Side-chain replacements in a minibinder against a DUF2383 protein

The binder covers a mostly helical face of a DUF2383 domain-containing protein from Bacteroidota, where nonpolar side chains lie among charged ones. Structures and outcomes here are computed, not measured, with each change judged by how a model rates the predicted interface.

Target: MEDLKKTAEVLNDLIRINNDRIAGYEKAIAELPVADVDLKALFNSLIEQSERLKTELQQHISAWENKVEDETTTSGKVYRMWMDVKQTFAMDDRKAVLESCEYGEDAAQKAYREAEKEEDITTPARALIANQKTQLRASHDHIKQLRDREKVG

Starting binder: SDAELDALEAEILERARNQSGPSSELADLIEDLAEKIMERLGGDPAAAIARLERLADIVDEIPGGLLTVYDLFRLRWRMAFYIDILENQ

Predicted structure:
Amino acid sequence: MEDLKKTAEVLNDLIRINNDRIAGYEKAIAELPVADVDLKALFNSLIEQSERLKTELQQHISAWENKVEDETTTSGKVYRMWMDVKQTFAMDDRKAVLESCEYGEDAAQKAYREAEKEEDITTPARALIANQKTQLRASHDHIKQLRDREKVG
Amino acid sequence: SDAELDALEAEILERARNQSGPSSELADLIEDLAEKIMERLGGDPAAAIARLERLADIVDEIPGGLLTVYDLFRLRWRMAFYIDILENQ
């Protein structure tokens, strides 16, 4: 009983993280110049990735208990964090976007590690979290590689 | 204005010592301090970065269970983003 309630709390937190990741990449796409079609395509694939991860988390919660009440935090403030640059004063758009994305990806990795370590969650939920962490690690490493390429020039 | 930032920092530390379970109010206080650092010290990037790095250390030292997984995510992202802005001025 306690494991199911804690599991729902943790999985709902991961859903919120994926929502913020989606919003972040949507904003990143909006800030990129038209010529950055490669990054826009990548960011769209990462949005699709987070949509799939959310569905897996939601289905997992539904499979165990359909209506576990969850005390949620306000998520609106995170949306304001995503690069706040004016169109005419965009810093190095591609570099600045990739740096902000890498910081978000790094924070998501840390959050998934914290969630995976939670003692009071179910074994199937831990396995799901570990699997999603691995998928997100690959995406993180790709973004980091692109960011590092921009630092060199 | 340093006194105001110090007072908020002290309030965060006091709440973390006395809190028995997770609270988004603690996360909101931390976020408020990060915003005020940018508002008050943004014109002195080195000072602002030093304050933000200290705040990040405080977040990492807060006992487990006092901040939710989501709150840790949003706080860490915000502080890293602010430091990046200051470093690229």
């Amino acid at each position: 009983m306690e494991d199911l309630k804690k599991t729902a709390e943790v999985l709902n937190d991961l859903i919120r993280i994926n929502n913020d990741r989606i919003a972040g990449y949507e904003k990143a796409i909006a800030e990129l110049p038209v010529a950055d079609v490669d990054l826009k395509a990548l960011f769209n694939s990462l949005i699709e990735q987070s949509e799939r991860l959310k569905t897996e988390l939601q289905q997992h919660i539904s499979a165990w208990e359909n209506k576990v009440e969850d005390e949620t935090t306000t998520s609106g403030k995170v949306y304001r964090m995503w690069m706040d640059v004016k169109q005419t004063f965009a810093m190095d758009d591609r570099k600045a976007v990739l740096e902000s994305c890498e910081y978000g990806e790094d924070a998501a990795q840390k959050a998934y590690r914290e969630a995976e370590k939670e003692e009071d969650i179910t074994t199937p939920a831990r396995a799901l979290i570990a699997n999603q962490k691995t998928q997100l690690r690959a995406s993180h490493d790709h973004i980091k590689q692109l960011r590092d390429r921009e630092k060199v020039g | 204005s340093d006194a105001e930032l110090d007072a908020l920092e002290a309030e965060i530390l006091e709440r973390a010592r006395n809190q028995s379970g997770p609270s988004s109010e603690l996360a909101d206080l931390i976020e408020d301090l990060a915003e005020k650092i940018m508002e008050r010290l943004g014109g002195d990037p080195a000072a602002a970065i030093a304050r933000l790095e200290r705040l990040a250390d405080i977040v990492d030292e807060i006992p487990g269970g006092l901040l939710t997984v989501y709150d840790l995510f949003r706080l860490r992202w915000r502080m890293a983003f602010y430091i990046d802005i200051l470093e690229n001025q």

Each variant is compared with the parent sequence, the best design so far, which is initially this 89-residue minibinder.

1. Problem: What follows from Val69 to Ile, Tyr70 to Trp and Phe73 to Leu in the binder's fourth helix? Solution: The variant is predicted to be severely damaging, and the binder cannot be placed reliably. In the parent, Val69 rests on target Asp13, Ala111 and Ala115, Tyr70 hydrogen-bonds to target Asp20, and Phe73 covers target Ile17, Ala107, Ala108 and Ala111. Reshaping both rings may spoil this fit, but no single replacement can be blamed.

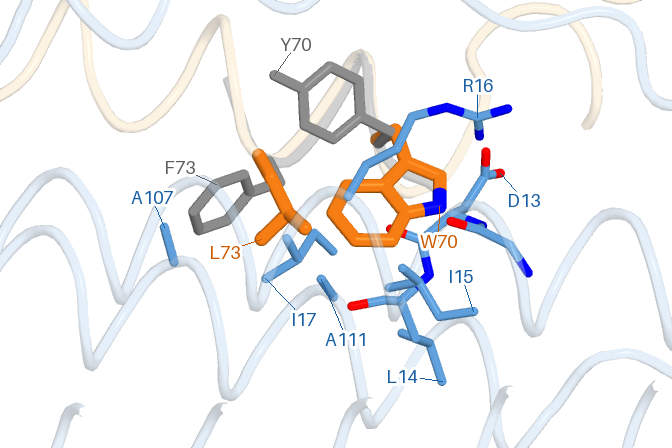
Tyr70 to Trp and Phe73 to Leu, laid onto the parent's pose near target Asp13, Ile17 and Ala111, with old side chains gray, new ones orange and target residues blue. Only one of the repeated predictions is pictured each time, with dashes for its possible hydrogen bonds; the text follows the consensus of the predictions, so the two can differ.

2. Problem: How does binder Tyr70 to Arg fare alone? Solution: Computed binding goes down sharply, leaving the pose uncertain. The tyrosine lies against target Asp13, Arg16, Ile17 and Asp20. Arginine might pair with the aspartates, but it gives up the ring and brings positive charge toward Arg16, probably a poor trade.

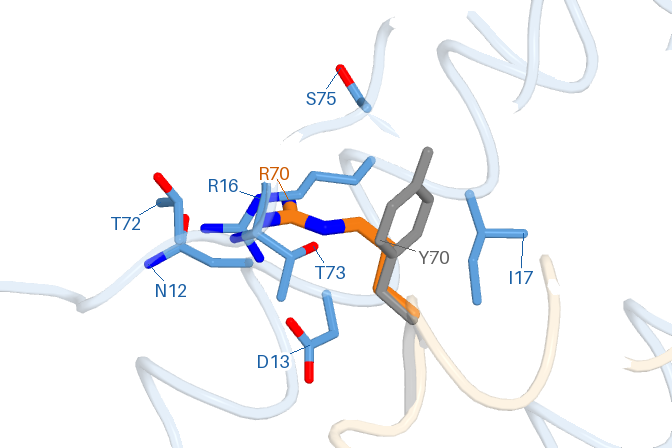
Tyr70 to Arg, laid onto the parent's pose near target Asp13, Arg16 and Ile17.

3. Problem: What about Trp77 to Val, Ala80 to Glu and Phe81 to Val, farther along the fourth helix? Solution: This variant scores below the parent, with no dependable pose. Trp77 normally covers target Met81, Trp82, Tyr103, Gly104 and Ala107, while Phe81 only grazes the target and Ala80 has no lasting contact. Shrinking both aromatics while adding an acid may leave this nonpolar patch poorly covered.

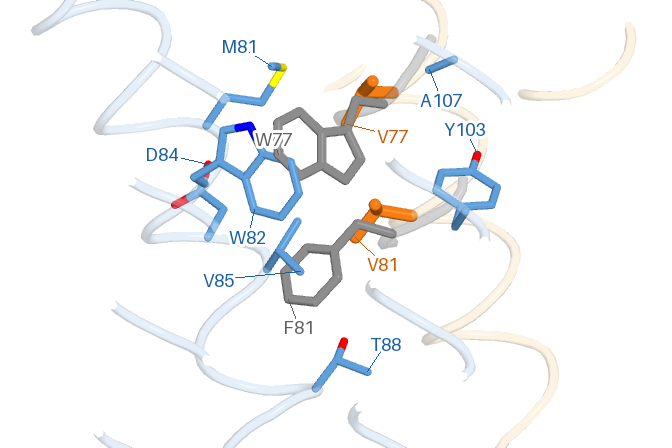
Trp77 to Val and Phe81 to Val, with target Met81, Trp82 and Tyr103.

4. Problem: Where do Asp71 to Tyr, Arg78 to Met and Phe81 to Leu take the binder? Solution: The predicted effect is strongly negative, and no trustworthy arrangement emerges. The parent's Asp71 has no steady partner, Phe81 makes only light contact, and Arg78 sits close to the like-charged target Arg80. Removing that repulsion looks reasonable, so these contacts do not explain the loss.

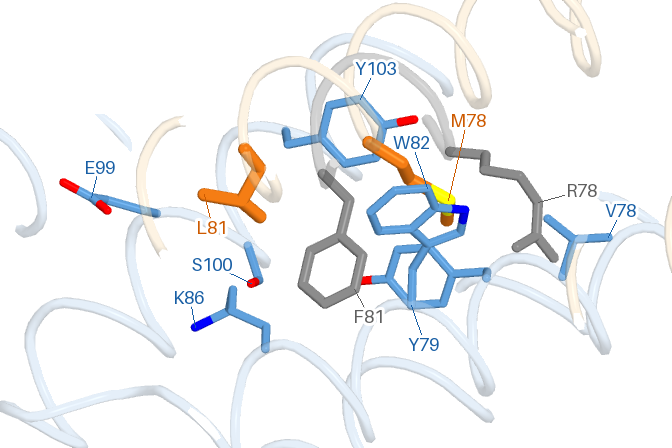
Arg78 to Met and Phe81 to Leu, with target Val78, Trp82 and Tyr103.

5. Problem: What does Arg76 to Met do in the same helix? Solution: Computed binding goes down, and the binder's placement becomes doubtful. Arg76 only brushes target Lys110 and Glu114. An uncharged methionine may forfeit attraction to the glutamate, though such faint contacts make this a tentative explanation.

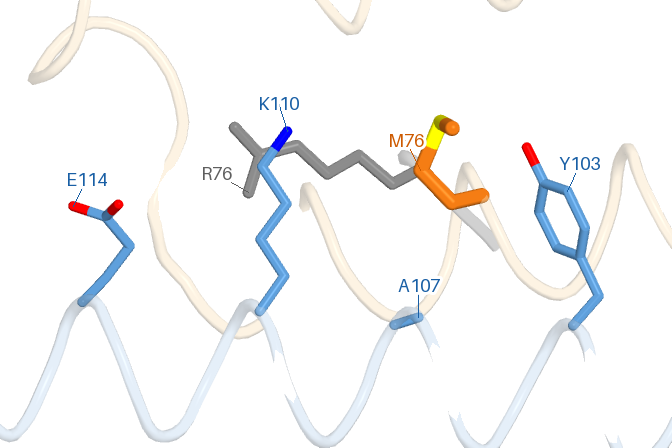
Arg76 to Met, with target Lys110 and Glu114.

6. Problem: How does an acid do, with binder Tyr70 to Glu? Solution: It scores far below the parent and yields no reliable pose. Glutamate would put negative charge where the tyrosine meets target Asp13 and Asp20. Since either charge fares badly here, the likelier common cause is losing a ring that both packs and offers a hydroxyl.

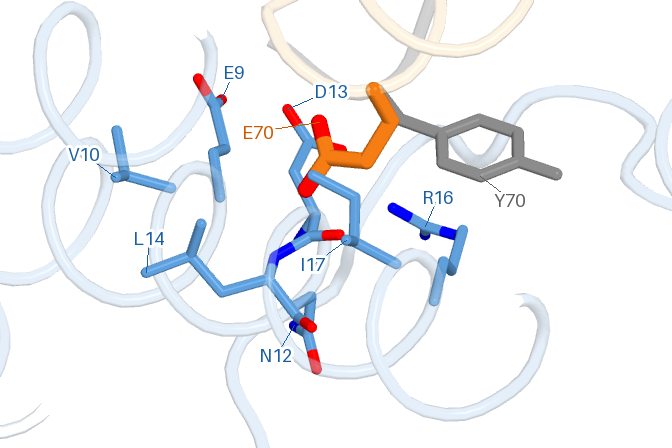
Tyr70 to Glu, laid onto the parent's pose near target Asp13, Arg16 and Ile17.

7. Problem: What comes of Asp28 to Trp in the second helix, with Trp77 to Ile and Phe81 to Trp in the fourth? Solution: Together they are predicted to be very damaging, and the complex is left unresolved. The variant gives up the acid that forms a salt bridge with target Lys77 and redistributes bulk beside target Met81 and Tyr103. These effects cannot be separated.

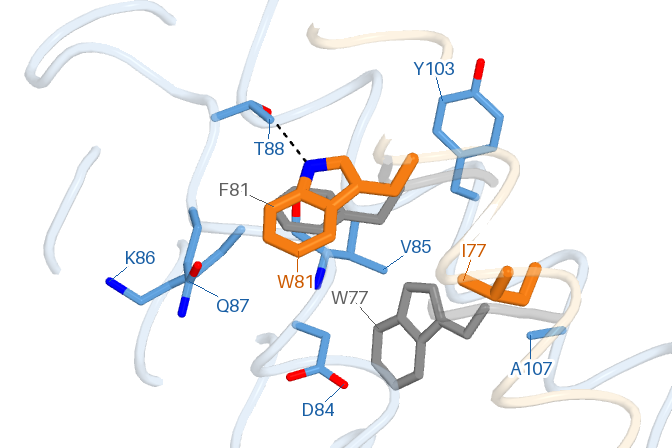
Phe81 to Trp and Trp77 to Ile, with target Val85, Tyr103 and Ala107.

8. Problem: What happens with binder Arg74 to Pro? Solution: The predicted effect is negative and large, with no credible pose. Arg74 makes only glancing contact with target Lys77 and Met81. Proline, however, lacks the amide hydrogen that helical bonding needs, so it probably distorts the binder's main contact helix.

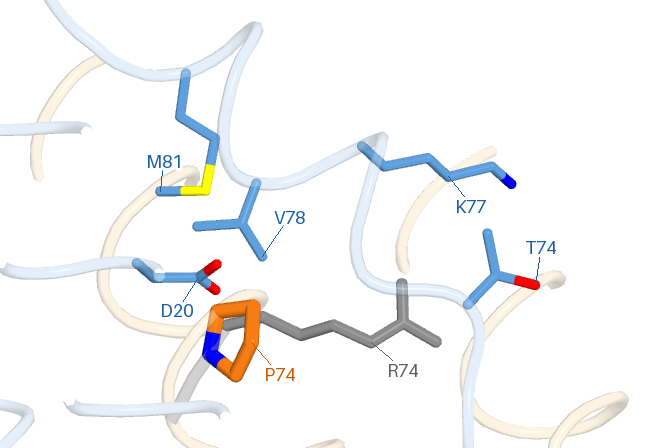
Arg74 to Pro, laid onto the parent's pose near target Lys77 and Met81.

9. Problem: How does binder Arg78 to Phe compare? Solution: It is predicted to be highly advantageous and becomes the parent sequence. A positive charge beside target Arg80 gives way to a ring lying against target Lys77 and Met81, although binder Asp28 loses its salt bridge to Lys77. Relieved repulsion and new nonpolar packing plausibly both help. Methionine also removed the charge in variant 4, but its companion replacements prevent a direct comparison.

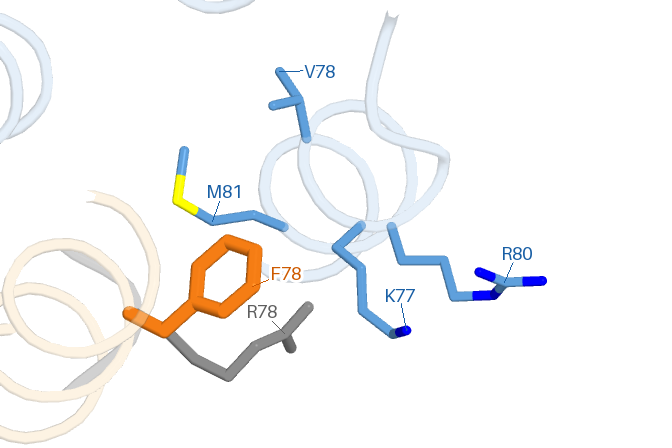
Arg78 to Phe, with target Lys77, Arg80 and Met81.

10. Problem: What is the result of Met38 to Arg in the second helix, with Val69 to Ile and Trp77 to Val in the fourth? Solution: The variant scores above the parent, and all three replacements are kept. Ile69 retains the valine's contacts, including a backbone hydrogen bond to target Asp13, and its extra carbon reaches target Val10. Val77 only skims the patch that tryptophan covered, and Arg38 has no steady partner. Binder Phe81 gains contact with target Trp82, while Glu31 loses its salt bridge to target Lys77. Credit cannot be assigned, but Ile69 and Val77, each previously in a lower-scoring variant, are evidently acceptable in this setting.

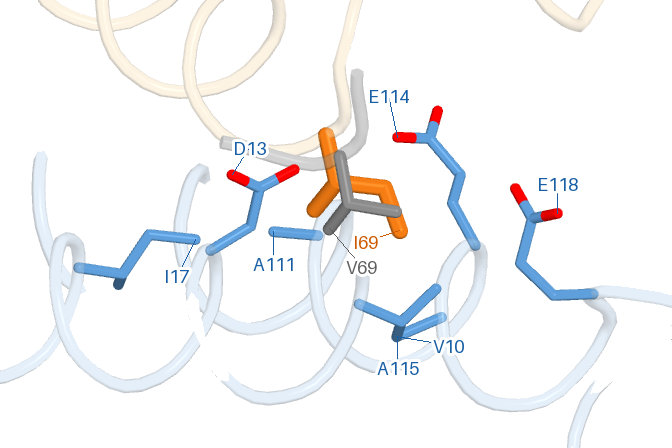
Val69 to Ile, with target Val10, Asp13, Ala111 and Ala115.

11. Problem: What does binder Phe81 to Trp do on its own? Solution: It is predicted to be tolerated, scoring about level with the parent, which stays. Tryptophan keeps the phenylalanine's contacts with target Trp82, Val85, Ser100 and Tyr103, adding Met81 and a hydrogen bond to the Ser100 backbone. The site apparently accepts either ring, and extra contacts need not bring a gain.

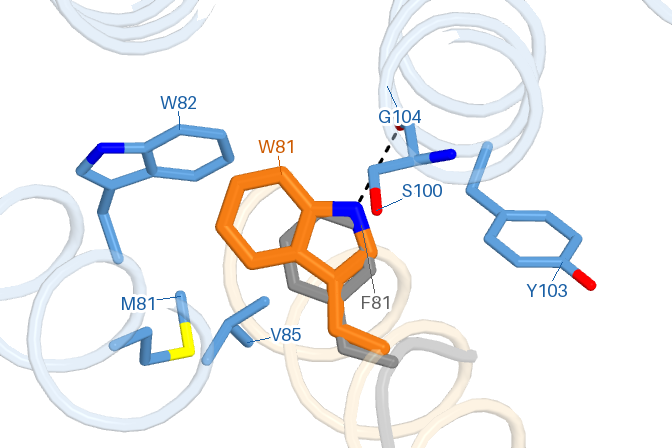
Phe81 to Trp, with target Met81, Trp82, Ser100 and Tyr103.

12. Problem: How does the binder respond to Tyr70 to Met, Phe73 to Ile and Arg74 to Val? Solution: Computed binding goes down steeply, and the pose is no longer dependable. Methionine cannot reproduce the tyrosine's hydrogen bonds to target Asp20 and Ser75. Phe73 packs against target Ile17, Ala107 and Ala108, and Arg74 against Lys77 and Val78, and both give way to smaller, branched residues less suited to a helix. Losing Tyr70 may be enough, but the others could contribute.

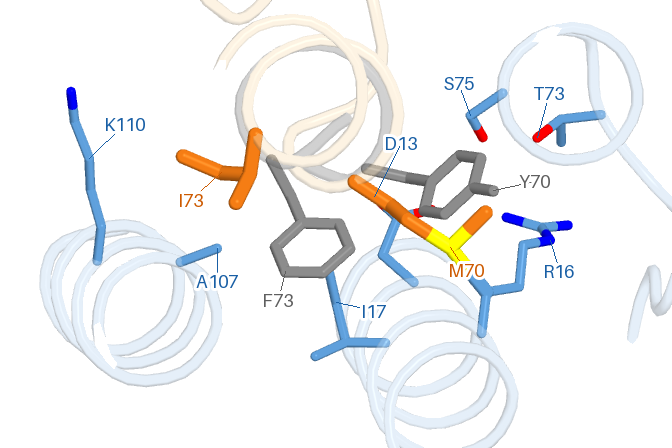
Tyr70 to Met and Phe73 to Ile, with target Asp13, Ile17, Ser75 and Ala107.

13. Problem: What is the effect of Leu72 to Arg in the fourth helix? Solution: The predicted effect is positive, and the replacement is carried forward. Leucine scarcely reaches target Glu114, whereas the longer, positive arginine forms a salt bridge with it. That pairing probably outweighs the packing lost between binder Tyr70 and target Ser75.

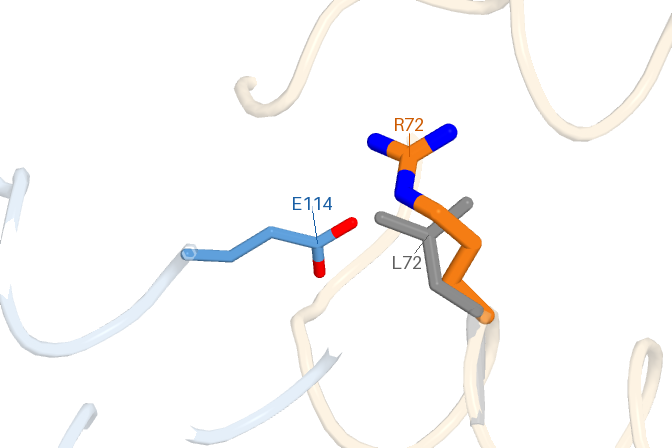
Leu72 to Arg, with target Glu114.

14. Problem: What follows from Ala80 to Gly, Tyr82 to Ser and Asn88 to His, toward the binder's C-terminus? Solution: Computed binding goes up, making this the new parent sequence. Where asparagine had no steady contact, His88 lies against target Phe89 and Ala96 and hydrogen-bonds to Glu99. Gly80 eases away from target Tyr103, and position 82 remains marginal. Binder Glu31 and Arg38 gain salt bridges to target Lys77 and Asp84 respectively, while binder Phe81 loses its packing on Tyr103. The histidine is a plausible contributor, but it is never tested alone.

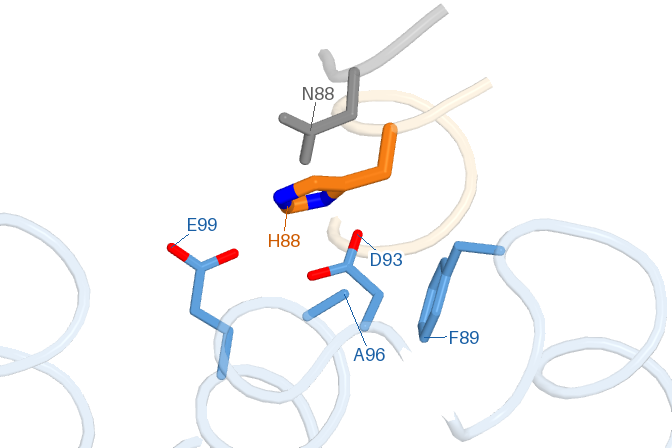
Asn88 to His, with target Phe89, Ala96 and Glu99.

15. Problem: What about Pro22 to Arg and Thr68 to Ser in the binder's loops, with Leu75 to Phe in the fourth helix? Solution: The variant scores far below the parent and is dropped. Positions 22 and 75 have no steady target contact before or after, and position 68 just grazes target Asp13 either way. Yet binder Asp84 loses its packing against target Glu99 and Ser100 and its hydrogen bond to the Ser100 backbone. A shift in the binder's own structure is possible, as the local contacts offer no explanation.

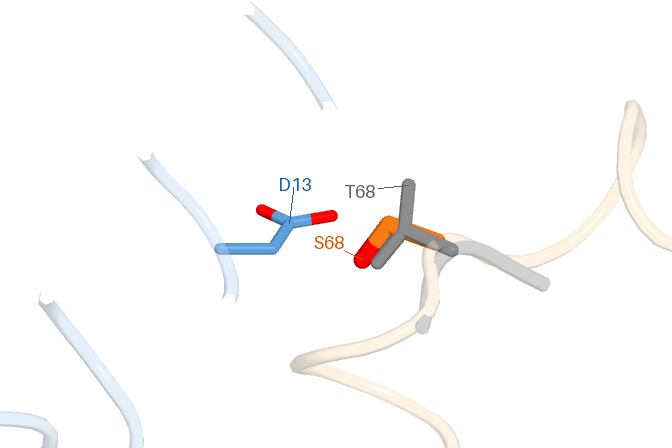
Thr68 to Ser, with target Asp13.

The best design is variant 14, which scores far above the start and has a confidently predicted interface. It carries Met38 to Arg, Val69 to Ile, Leu72 to Arg, Trp77 to Val, Arg78 to Phe, Ala80 to Gly, Tyr82 to Ser and Asn88 to His.

Final binder: SDAELDALEAEILERARNQSGPSSELADLIEDLAEKIRERLGGDPAAAIARLERLADIVDEIPGGLLTIYDRFRLRVFMGFSIDILEHQ

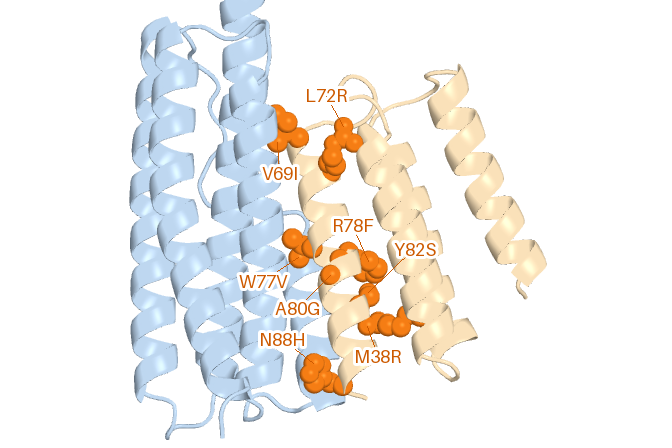
The final complex, with the target pale blue, the binder pale orange and side chains that differ from the start as orange spheres.

The predictions favor a binder whose fourth helix lays nonpolar side chains along the target: Ile69 by target Val10 and Ala115, Phe73 over Ile17 and Ala107, Phe78 on Met81, and phenylalanine or tryptophan at 81 against Trp82 and Val85. Position 70 appears to need tyrosine, packing on target Ile17 while hydrogen-bonding to Asp20 and Ser75. Position 77 can be as small as valine when these rings are present.

Around this core, the predictions favor complementary polar groups: Arg72 and Arg76 by target Glu114 and, less certainly, Glu31 by target Lys77, Arg38 by target Asp84 and His88 by target Glu99. They weigh against replacing Tyr70, putting proline in the contact helix, exchanging Arg76 for methionine, or keeping arginine at 78 beside target Arg80. Even positions with little or no target contact cannot be assumed free to change.